# Mutating a minibinder against a UBC core domain

The target is a UBC core domain-containing protein from *Percolomonas cosmopolitus*.

Target sequence: MSASIAEKRLLAERKKWRRDHPYGFYARPNKSNIFEWNVGIPGKDGTIWEGAEFPLLVKFPKEYPAKPPHVRFISQIRHPNIFDSGDICLDILKDKWSPSLSVAQVLLGIQSLLDNPNVYDPTDYQLAQMYQKNREEYNKIVKVYVQKNLRE

Starting binder sequence: EEEEEEEEEEGSKSMERIGREQLDELLEDSDDGIPLSDFSEEEIEALIEVYLELLADDSVSEEEAERRILEKVRAFLERKRRQ

This is the structural model for those sequences.
């Protein structure tokens, strides 16, 4: 009996993560299901997201790494490219996915998205417009959600 | 809800297979060359549970995880010798 291609890749990703991963991030496979990982993404230092730690759920498809993982914020967040459900609109999770992308690279991409929203194809149009035209009010809104997600 | 429960059960069966495979490889590669067949299914299940808990633990290095697993193996072997 042998592990599937996806299972072998996920075990390799786990070993890679333990050897070296971005500071402040965590990634923990569910002990009952290697295809589900509980991950944490910190808000980047020097940005308005600083101080936050966001929990996310990563679900890998059986076709992984040929198909991208599904990644969703579990806690409350508001962002121009994140749905109310927590689902993320990001190109590397869709049409720019590459099987060569590591778990760490995906999570770093999501962290980068936080402070670099795509305001030209948003899921939250009002917030995207606010980012462009009233940055002070945008920052006040973001700080509410940073406060809800302060690192413990 | 029924579909989520079936996926969870299927995932648990997959993890048992993965754990058994990984334990077998670990024991085969150990200095003692201990075969997994030396252990009862109950003991193997206990070793798998230790492996899965360590797999989910983000604070443990690969070397430390291996050391803890092999420590549990040694404890089972000592218990068997007294029986």
């Amino acid at each position: 009996m042998s592990a599937s291609i996806a299972e072998k890749r996920l075990l390799a990703e786990r070993k890679k993560w333990r050897r070296d991963h971005p500071y402040g991030f965590y990634a923990r496979p569910n002990k009952s299901n290697i295809f589900e990982w509980n991950v944490g993404i910190p808000g980047k230092d020097g940005t308005i997201w600083e101080g936050a730690e966001f929990p996310l759920l990563v679900k890998f498809p059986k076709e992984y790494p040929a198909k991208p993982p599904h990644v969703r914020f579990i806690s409350q967040i508001r962002h121009p490219n994140i749905f109310d459900s927590g689902d993320i609109c990001l190109d590397i999770l869709k049409d720019k996915w590459s099987p060569s992308l590591s778990v760490a690279q995906v999570l770093l991409g999501i962290q980068s998205l936080l402070d670099n929203p795509n305001v030209y194809d948003p899921t939250d149009y009002q917030l995207a417009q606010m980012y462009q035209k009233n940055r002070e009010e945008y920052n006040k809104i973001v700080k509410v959600y940073v406060q809800k997600n302060l690192r413990e | 809800e029924e579909e989520e429960e079936e996926e969870e059960e299927e995932g648990s069966k997959s993890m048992e297979r993965i754990g058994r495979e990984q334990l077998d490889e670990l024991l085969e590669d150990s200095d003692d060359g201990i075969p997994l067949s030396d252990f009862s299914e109950e003991e193997i299940e206990a070793l798998i549970e230790v492996y899965l808990e360590l797999l989910a633990d983000d604070s443990v290095s690969e070397e430390e995880a291996e050391r803890r697993i092999l420590e549990k193996v040694r404890a089972f072997l000592e218990r068997k010798r007294r029986q």

Every structure, gain, loss and neutral effect described here is computed rather than measured.

## 1. Positions 18 and 62

Would ordering leucine in place of the binder's Ile18 and asparagine in place of its Glu62 give me a better binder?

Yes, a better one is predicted. Leu18 keeps hydrophobic contact with target Leu11 and Ile34. Asn62 trades a salt bridge with target Arg18 for a hydrogen bond to the target's Lys15 backbone. Either mutation could be responsible. This mutant becomes the template, the design that further mutations build on.

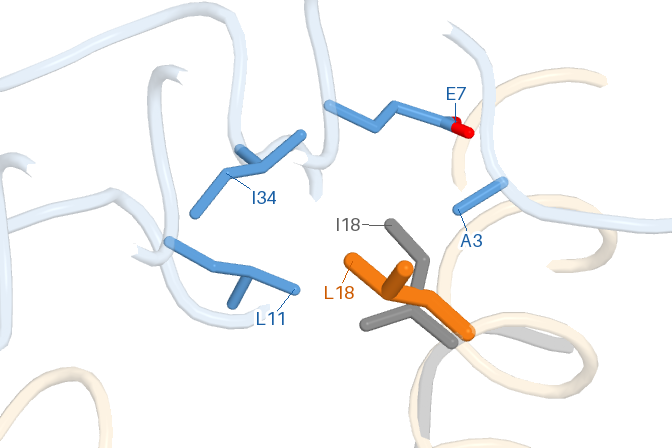
Leucine in place of Ile18 near target Leu11 and Ile34, with the old side chain gray, the new one orange and target residues blue. Only one of the repeated predictions is pictured each time, with dashes for its possible hydrogen bonds; the discussion ignores those that don't recur across predictions.

## 2. Positions 15 and 18

How do lysine in place of Met15 and tryptophan in place of Leu18 affect affinity?

The predicted effect is strongly negative, and the mutant cannot be placed reliably. Both original residues in the first helix touch target Ile34, where added charge or bulk may fit poorly. The template stays.

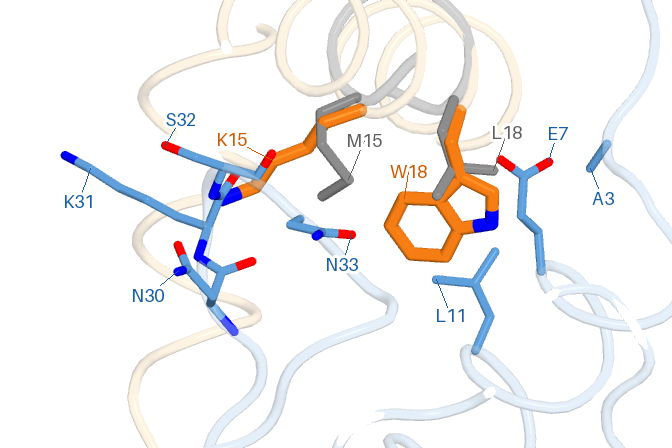
Lys15 and Trp18 overlaid on the template's pose, near target Leu11 and Lys31 to Asn33.

## 3. Positions 15 and 54

Should phenylalanine in place of Met15 with methionine in place of Leu54 be avoided?

Yes, predicted binding drops sharply, leaving no dependable model. Flexible Met15 lies along target Lys31 to Ile34, which a rigid ring might follow less well. However, Leu54, whose backbone bonds to target Arg18, changes too.

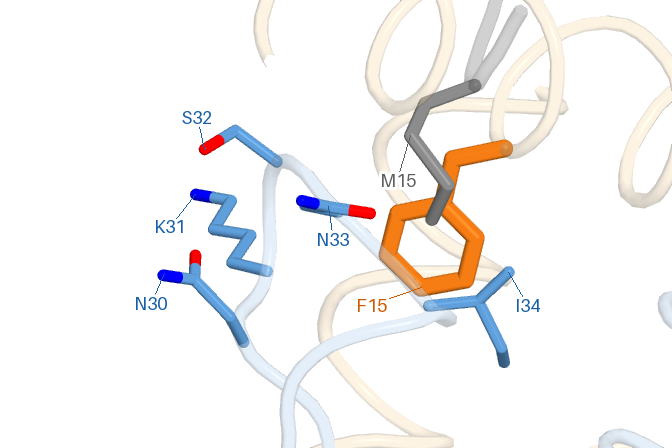
Phenylalanine in place of Met15, beside target Asn30 to Ile34.

## 4. Position 39

Would isoleucine in place of Phe39 give me a better binder?

No, a worse one is expected. Neither loop residue holds a lasting contact with the target, yet binder Arg17 and Glu21 lose contacts with target Ser2. The effect may travel through the binder's fold, so Phe39 stays.

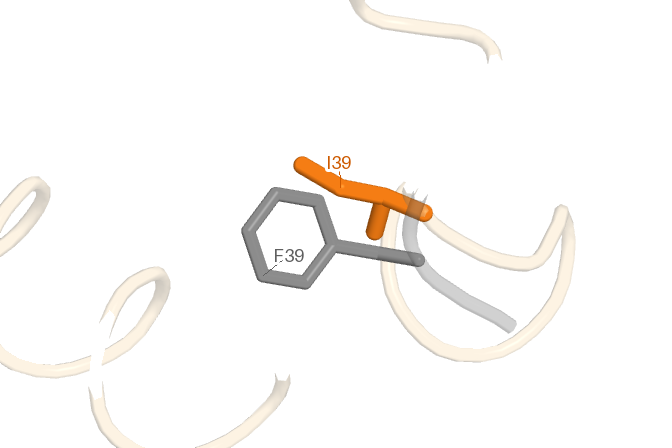
Isoleucine in place of Phe39, with no target residue close enough to draw.

## 5. Position 14

Is the effect of aspartate in place of Ser14 positive, negative or null?

Positive, by prediction, and this mutant is the new template. Serine's hydrogen bond to target Glu7 disappears without a stable replacement, so the contacts do not explain the gain. Attraction to nearby target Lys62 is one possibility.

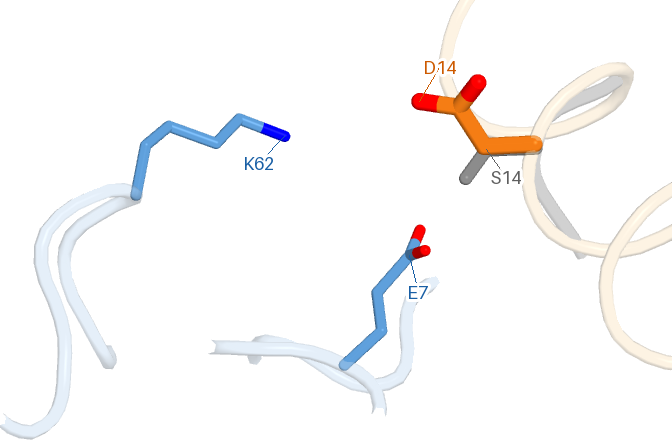
Aspartate in place of Ser14, near target Glu7 and Lys62.

## 6. Position 7

Should proline in place of the binder's Glu7 be avoided?

Not necessarily; it is predicted to be about neutral. Neither residue engages the target consistently, and the template is unchanged.

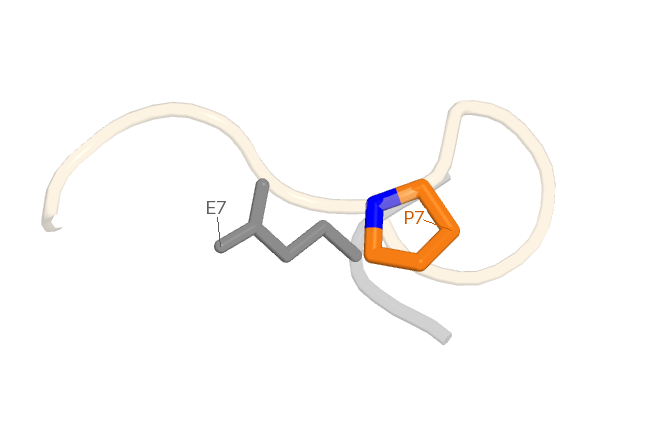
Proline in place of binder Glu7, with no target residue within drawing range.

## 7. Positions 7 and 65

Would proline in place of binder Glu7 plus histidine in place of Ala65 improve on the template?

Yes, the computed result is better, and both are kept. Alanine in the third helix only grazes target Arg18, whereas histidine rests against it and forms a hydrogen bond. Binder Leu55 also gains contact with target Leu11. Since proline alone is neutral, histidine probably supplies the gain.

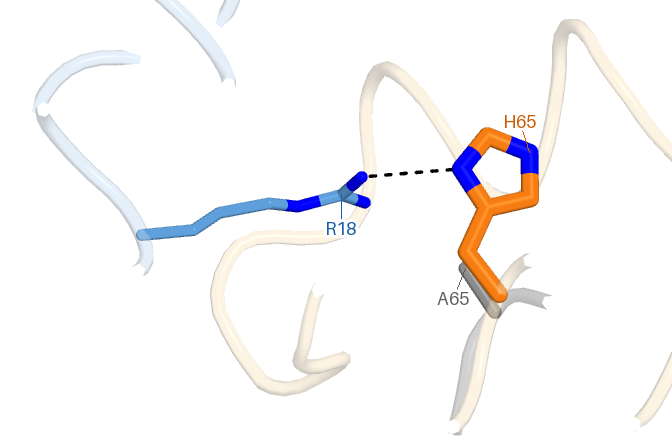
Histidine in place of Ala65, beside target Arg18.

## 8. Positions 17 and 58

What do phenylalanine in place of Arg17 and tryptophan in place of Asp58 do to affinity?

They greatly lower it in the prediction, and no trustworthy complex emerges. Arg17 forms a salt bridge with target Glu7, as Asp58 does with target Arg14. Aromatic rings cannot supply these charges, and either loss could be decisive.

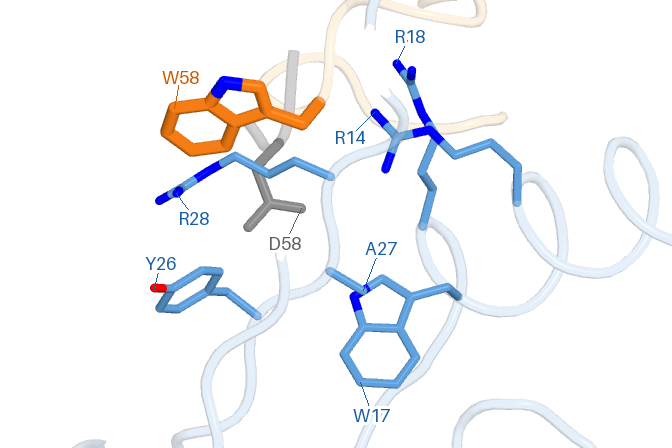
Tryptophan in place of Asp58, near target Arg14, Trp17, Tyr26 and Arg28.

## 9. Positions 22, 52, 54 and 58

Should I avoid combining proline in place of Gln22, histidine in place of Leu52, phenylalanine in place of Leu54 and glutamate in place of Asp58?

Yes, modelled binding falls steeply and the placement is uncertain. Proline could disrupt the first helix where Gln22 meets target Leu11, and the longer glutamate could misalign the salt bridge to target Arg14. No single cause can be separated out.

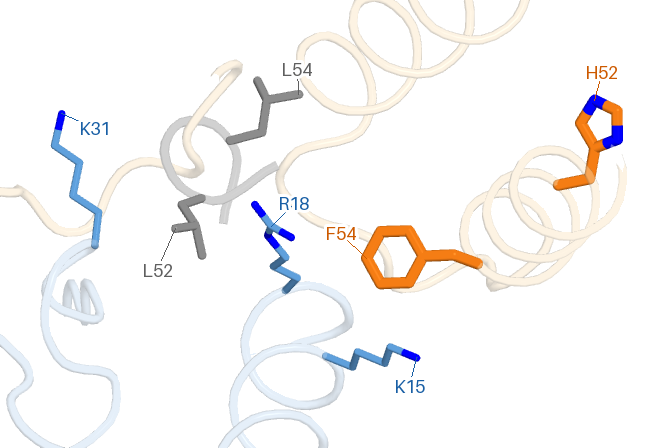
Phe54 and His52 overlaid on the template's pose, near target Lys15, Arg18 and Lys31.

## 10. Positions 18, 21, 61 and 62

Would I gain from phenylalanine in place of Leu18, arginine in place of Glu21, arginine in place of Ser61 and phenylalanine in place of Asn62?

No, this mutant is predicted to be far worse, with no credible docking. Phe62 cannot reproduce asparagine's side-chain hydrogen bonding near target Lys15, Arg61 brings positive charge toward target Arg18, and Phe18 may be too bulky. Any of the mutations could contribute.

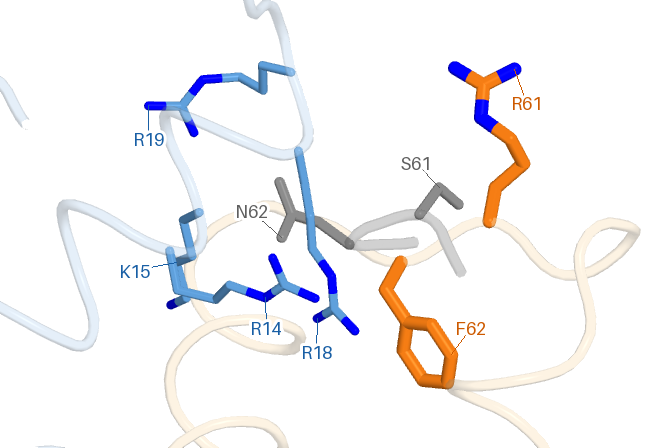
Phe62 and Arg61 overlaid on the template's pose, near target Arg14, Lys15, Arg18 and Arg19.

## 11. Positions 12 and 15

Which way does affinity move with glutamate in place of Ser12 and leucine in place of Met15?

Far down, according to the model. Glu12 loses serine's faint contact with target Ser32. Leu15 reaches only Ser32, where methionine spans target Lys31 to Ile34, and binder Asp14 moves near the like-charged target Glu7. Methionine's reach seems valuable, though it never changes alone.

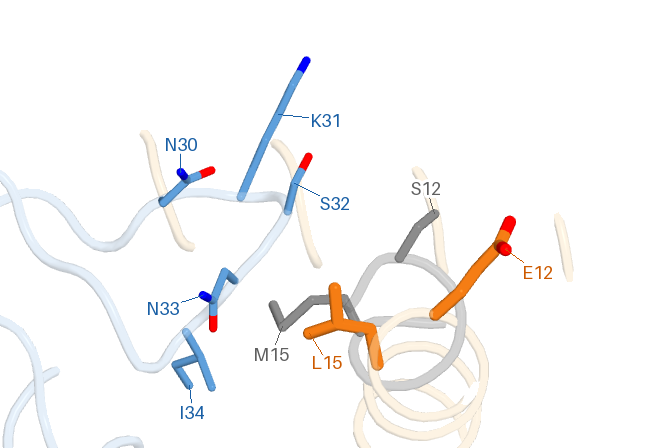
Leu15 and Glu12 with target Asn30 to Ile34.

## 12. Positions 1 and 52

Should serine in place of Glu1 with phenylalanine in place of Leu52 be avoided?

No, the pair boosts predicted binding and joins the template. Leucine in the second helix hardly reaches target Lys31, but phenylalanine lies against it, and a ring suits lysine's long hydrocarbon stem. Binder Leu55 loses contact with target Leu11. Position 1 stays off the interface, making Phe52 the likelier contributor, though it is not tested alone.

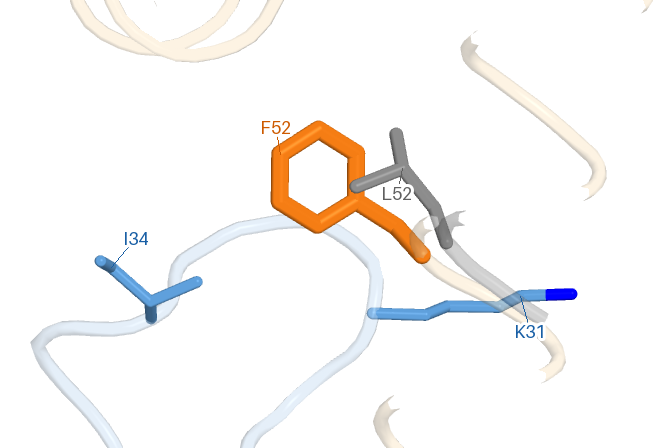
Phenylalanine in place of Leu52, near target Lys31 and Ile34.

## 13. Positions 11, 21, 22 and 35

Would threonine in place of Gly11, alanine in place of Glu21, valine in place of Gln22 and glutamate in place of Pro35 make a better binder?

Yes, by prediction, and all four carry forward. Thr11 adds contact with target Asn33. Ala21 still touches target Ser2 but gives up a hydrogen bond to target Ala3, and Glu35 stays off the interface. Binder Val22 and Leu18 both loosen from target Leu11. These contacts explain the gain only partly.

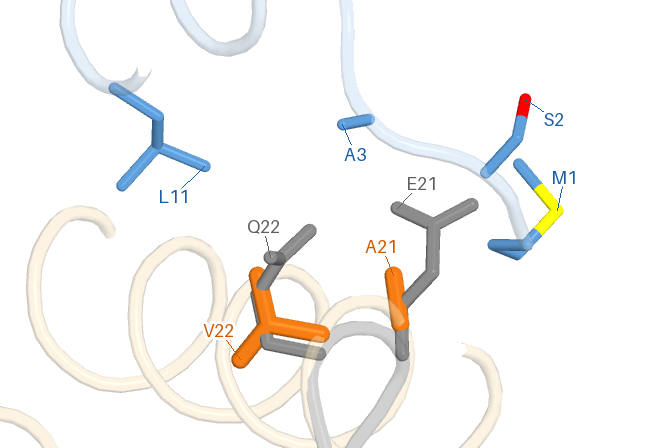
Ala21 and Val22 near target Met1, Ser2, Ala3 and Leu11.

## 14. Positions 17 and 52

What is the effect of methionine in place of Arg17 with glutamine in place of Phe52?

It is computed to be strongly negative, and the binding mode is unresolved. Methionine cannot replace arginine's salt bridge to target Glu7 or its hydrogen bond to target Ser2, while glutamine removes the ring from target Lys31. Either could matter.

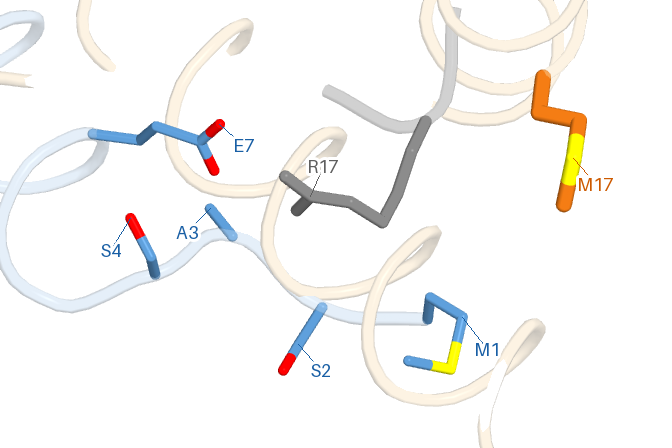
Methionine in place of Arg17, overlaid on the template's pose near target Met1 to Ser4 and Glu7.

## 15. Positions 52 and 63

Should aspartate in place of Phe52 with glutamine in place of Glu63 be avoided?

Yes, expected binding drops heavily, with no reliable arrangement. Aspartate might seem a natural partner for target Lys31, but this spot may need a nonpolar surface instead. Glu63, which only brushes target Arg19, also loses its charge.

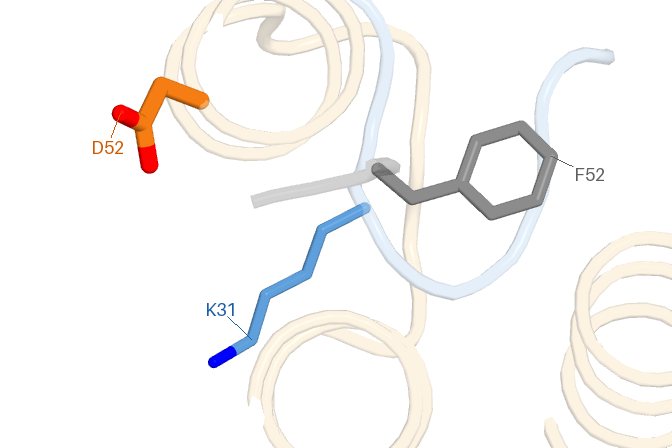
Aspartate in place of Phe52, overlaid on the template's pose beside target Lys31.

## 16. Positions 55 and 63

Would asparagine in place of Leu55 and aspartate in place of Glu63 be worth ordering?

No, the prediction is much worse and yields no convincing complex. Leu55 nestles against target Arg14 and Pro29, a fit that a small polar residue probably cannot match. Shortening the acid near target Arg19 may also count.

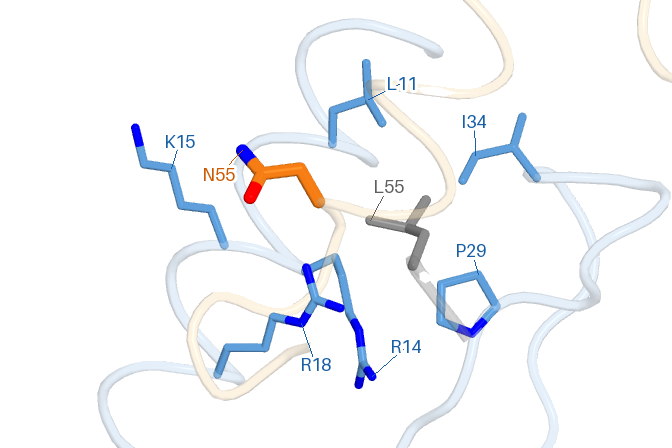
Asparagine in place of Leu55, overlaid on the template's pose near target Leu11, Arg14 and Pro29.

## 17. Position 35

Does serine in place of Glu35 raise affinity, lower it or leave it alone?

The predicted effect is essentially null. Neither loop residue maintains contact with the target, and the template keeps glutamate.

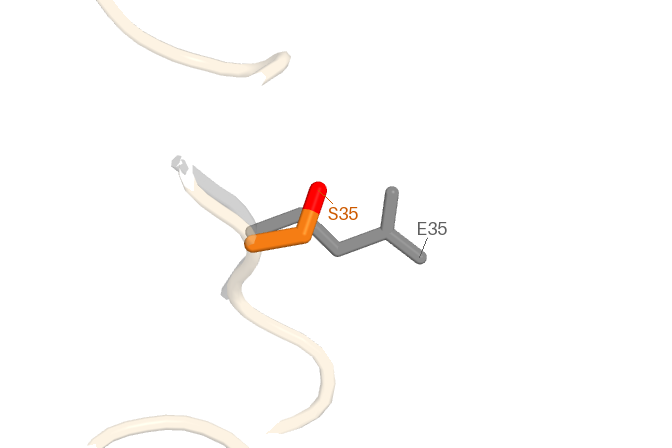
Serine in place of Glu35, with no target residue near enough to show.

## 18. Positions 22 and 52

Should tyrosine in place of Val22 with tryptophan in place of Phe52 be avoided?

Yes, predicted binding drops. Trp52 reaches target Leu11 and Ile34 as well as Lys31, but binder Leu18 loses target Ile34 and binder Ala21 loses target Ser2. Tyr22 finds no lasting partner. The added bulk may push the first helix aside.

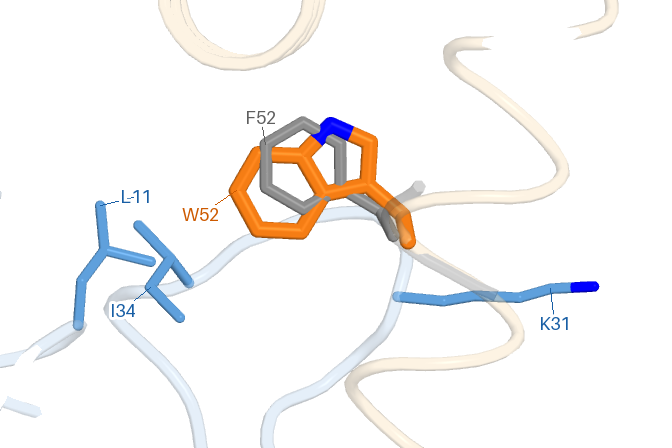
Tryptophan in place of Phe52, near target Leu11, Lys31 and Ile34.

## What does this target want from a binder?

Mutant 13 is the best overall, predicted to bind far better than the start and with a confidently modelled interface.

Its sequence: SEEEEEPEEETSKDMERLGRAVLDELLEDSDDGIELSDFSEEEIEALIEVYFELLADDSVSNEEHERRILEKVRAFLERKRRQ

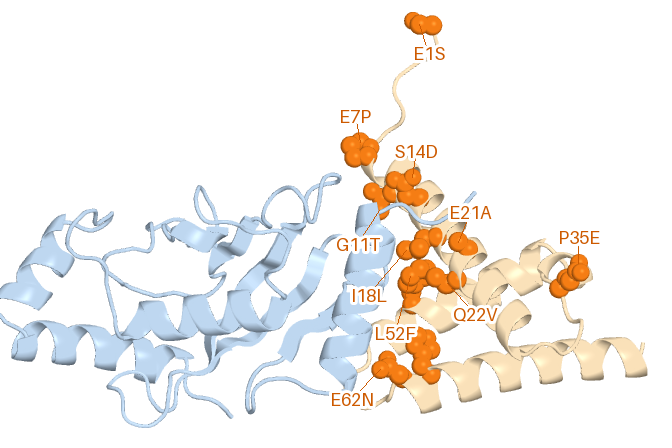
The final complex, with the target pale blue, the binder pale orange and side chains that differ from the start as orange spheres.

In the first helix, the predictions favor flexible Met15 along target Ser32 to Ile34, moderately sized Leu18 against target Ile34, and positive Arg17 opposite target Glu7. Asp14 forms a salt bridge with target Lys62 in the final model.

In the second helix, they favor nonpolar Phe52 and acidic Glu53 at target Lys31, with hydrophobic Leu55 against target Pro29. The following loop offers Asp58 to target Arg14 and Arg28. Target Arg18 is held by the backbone of binder Leu54 and Val60 and by the neutral, polar Asn62 and His65.

The predictions discourage replacing Met15, uncharged residues at 17, aromatics at 18, polar residues at 52 or 55, and isoleucine at 39. Except for the last, these warnings come from combined mutations, so each remains tentative.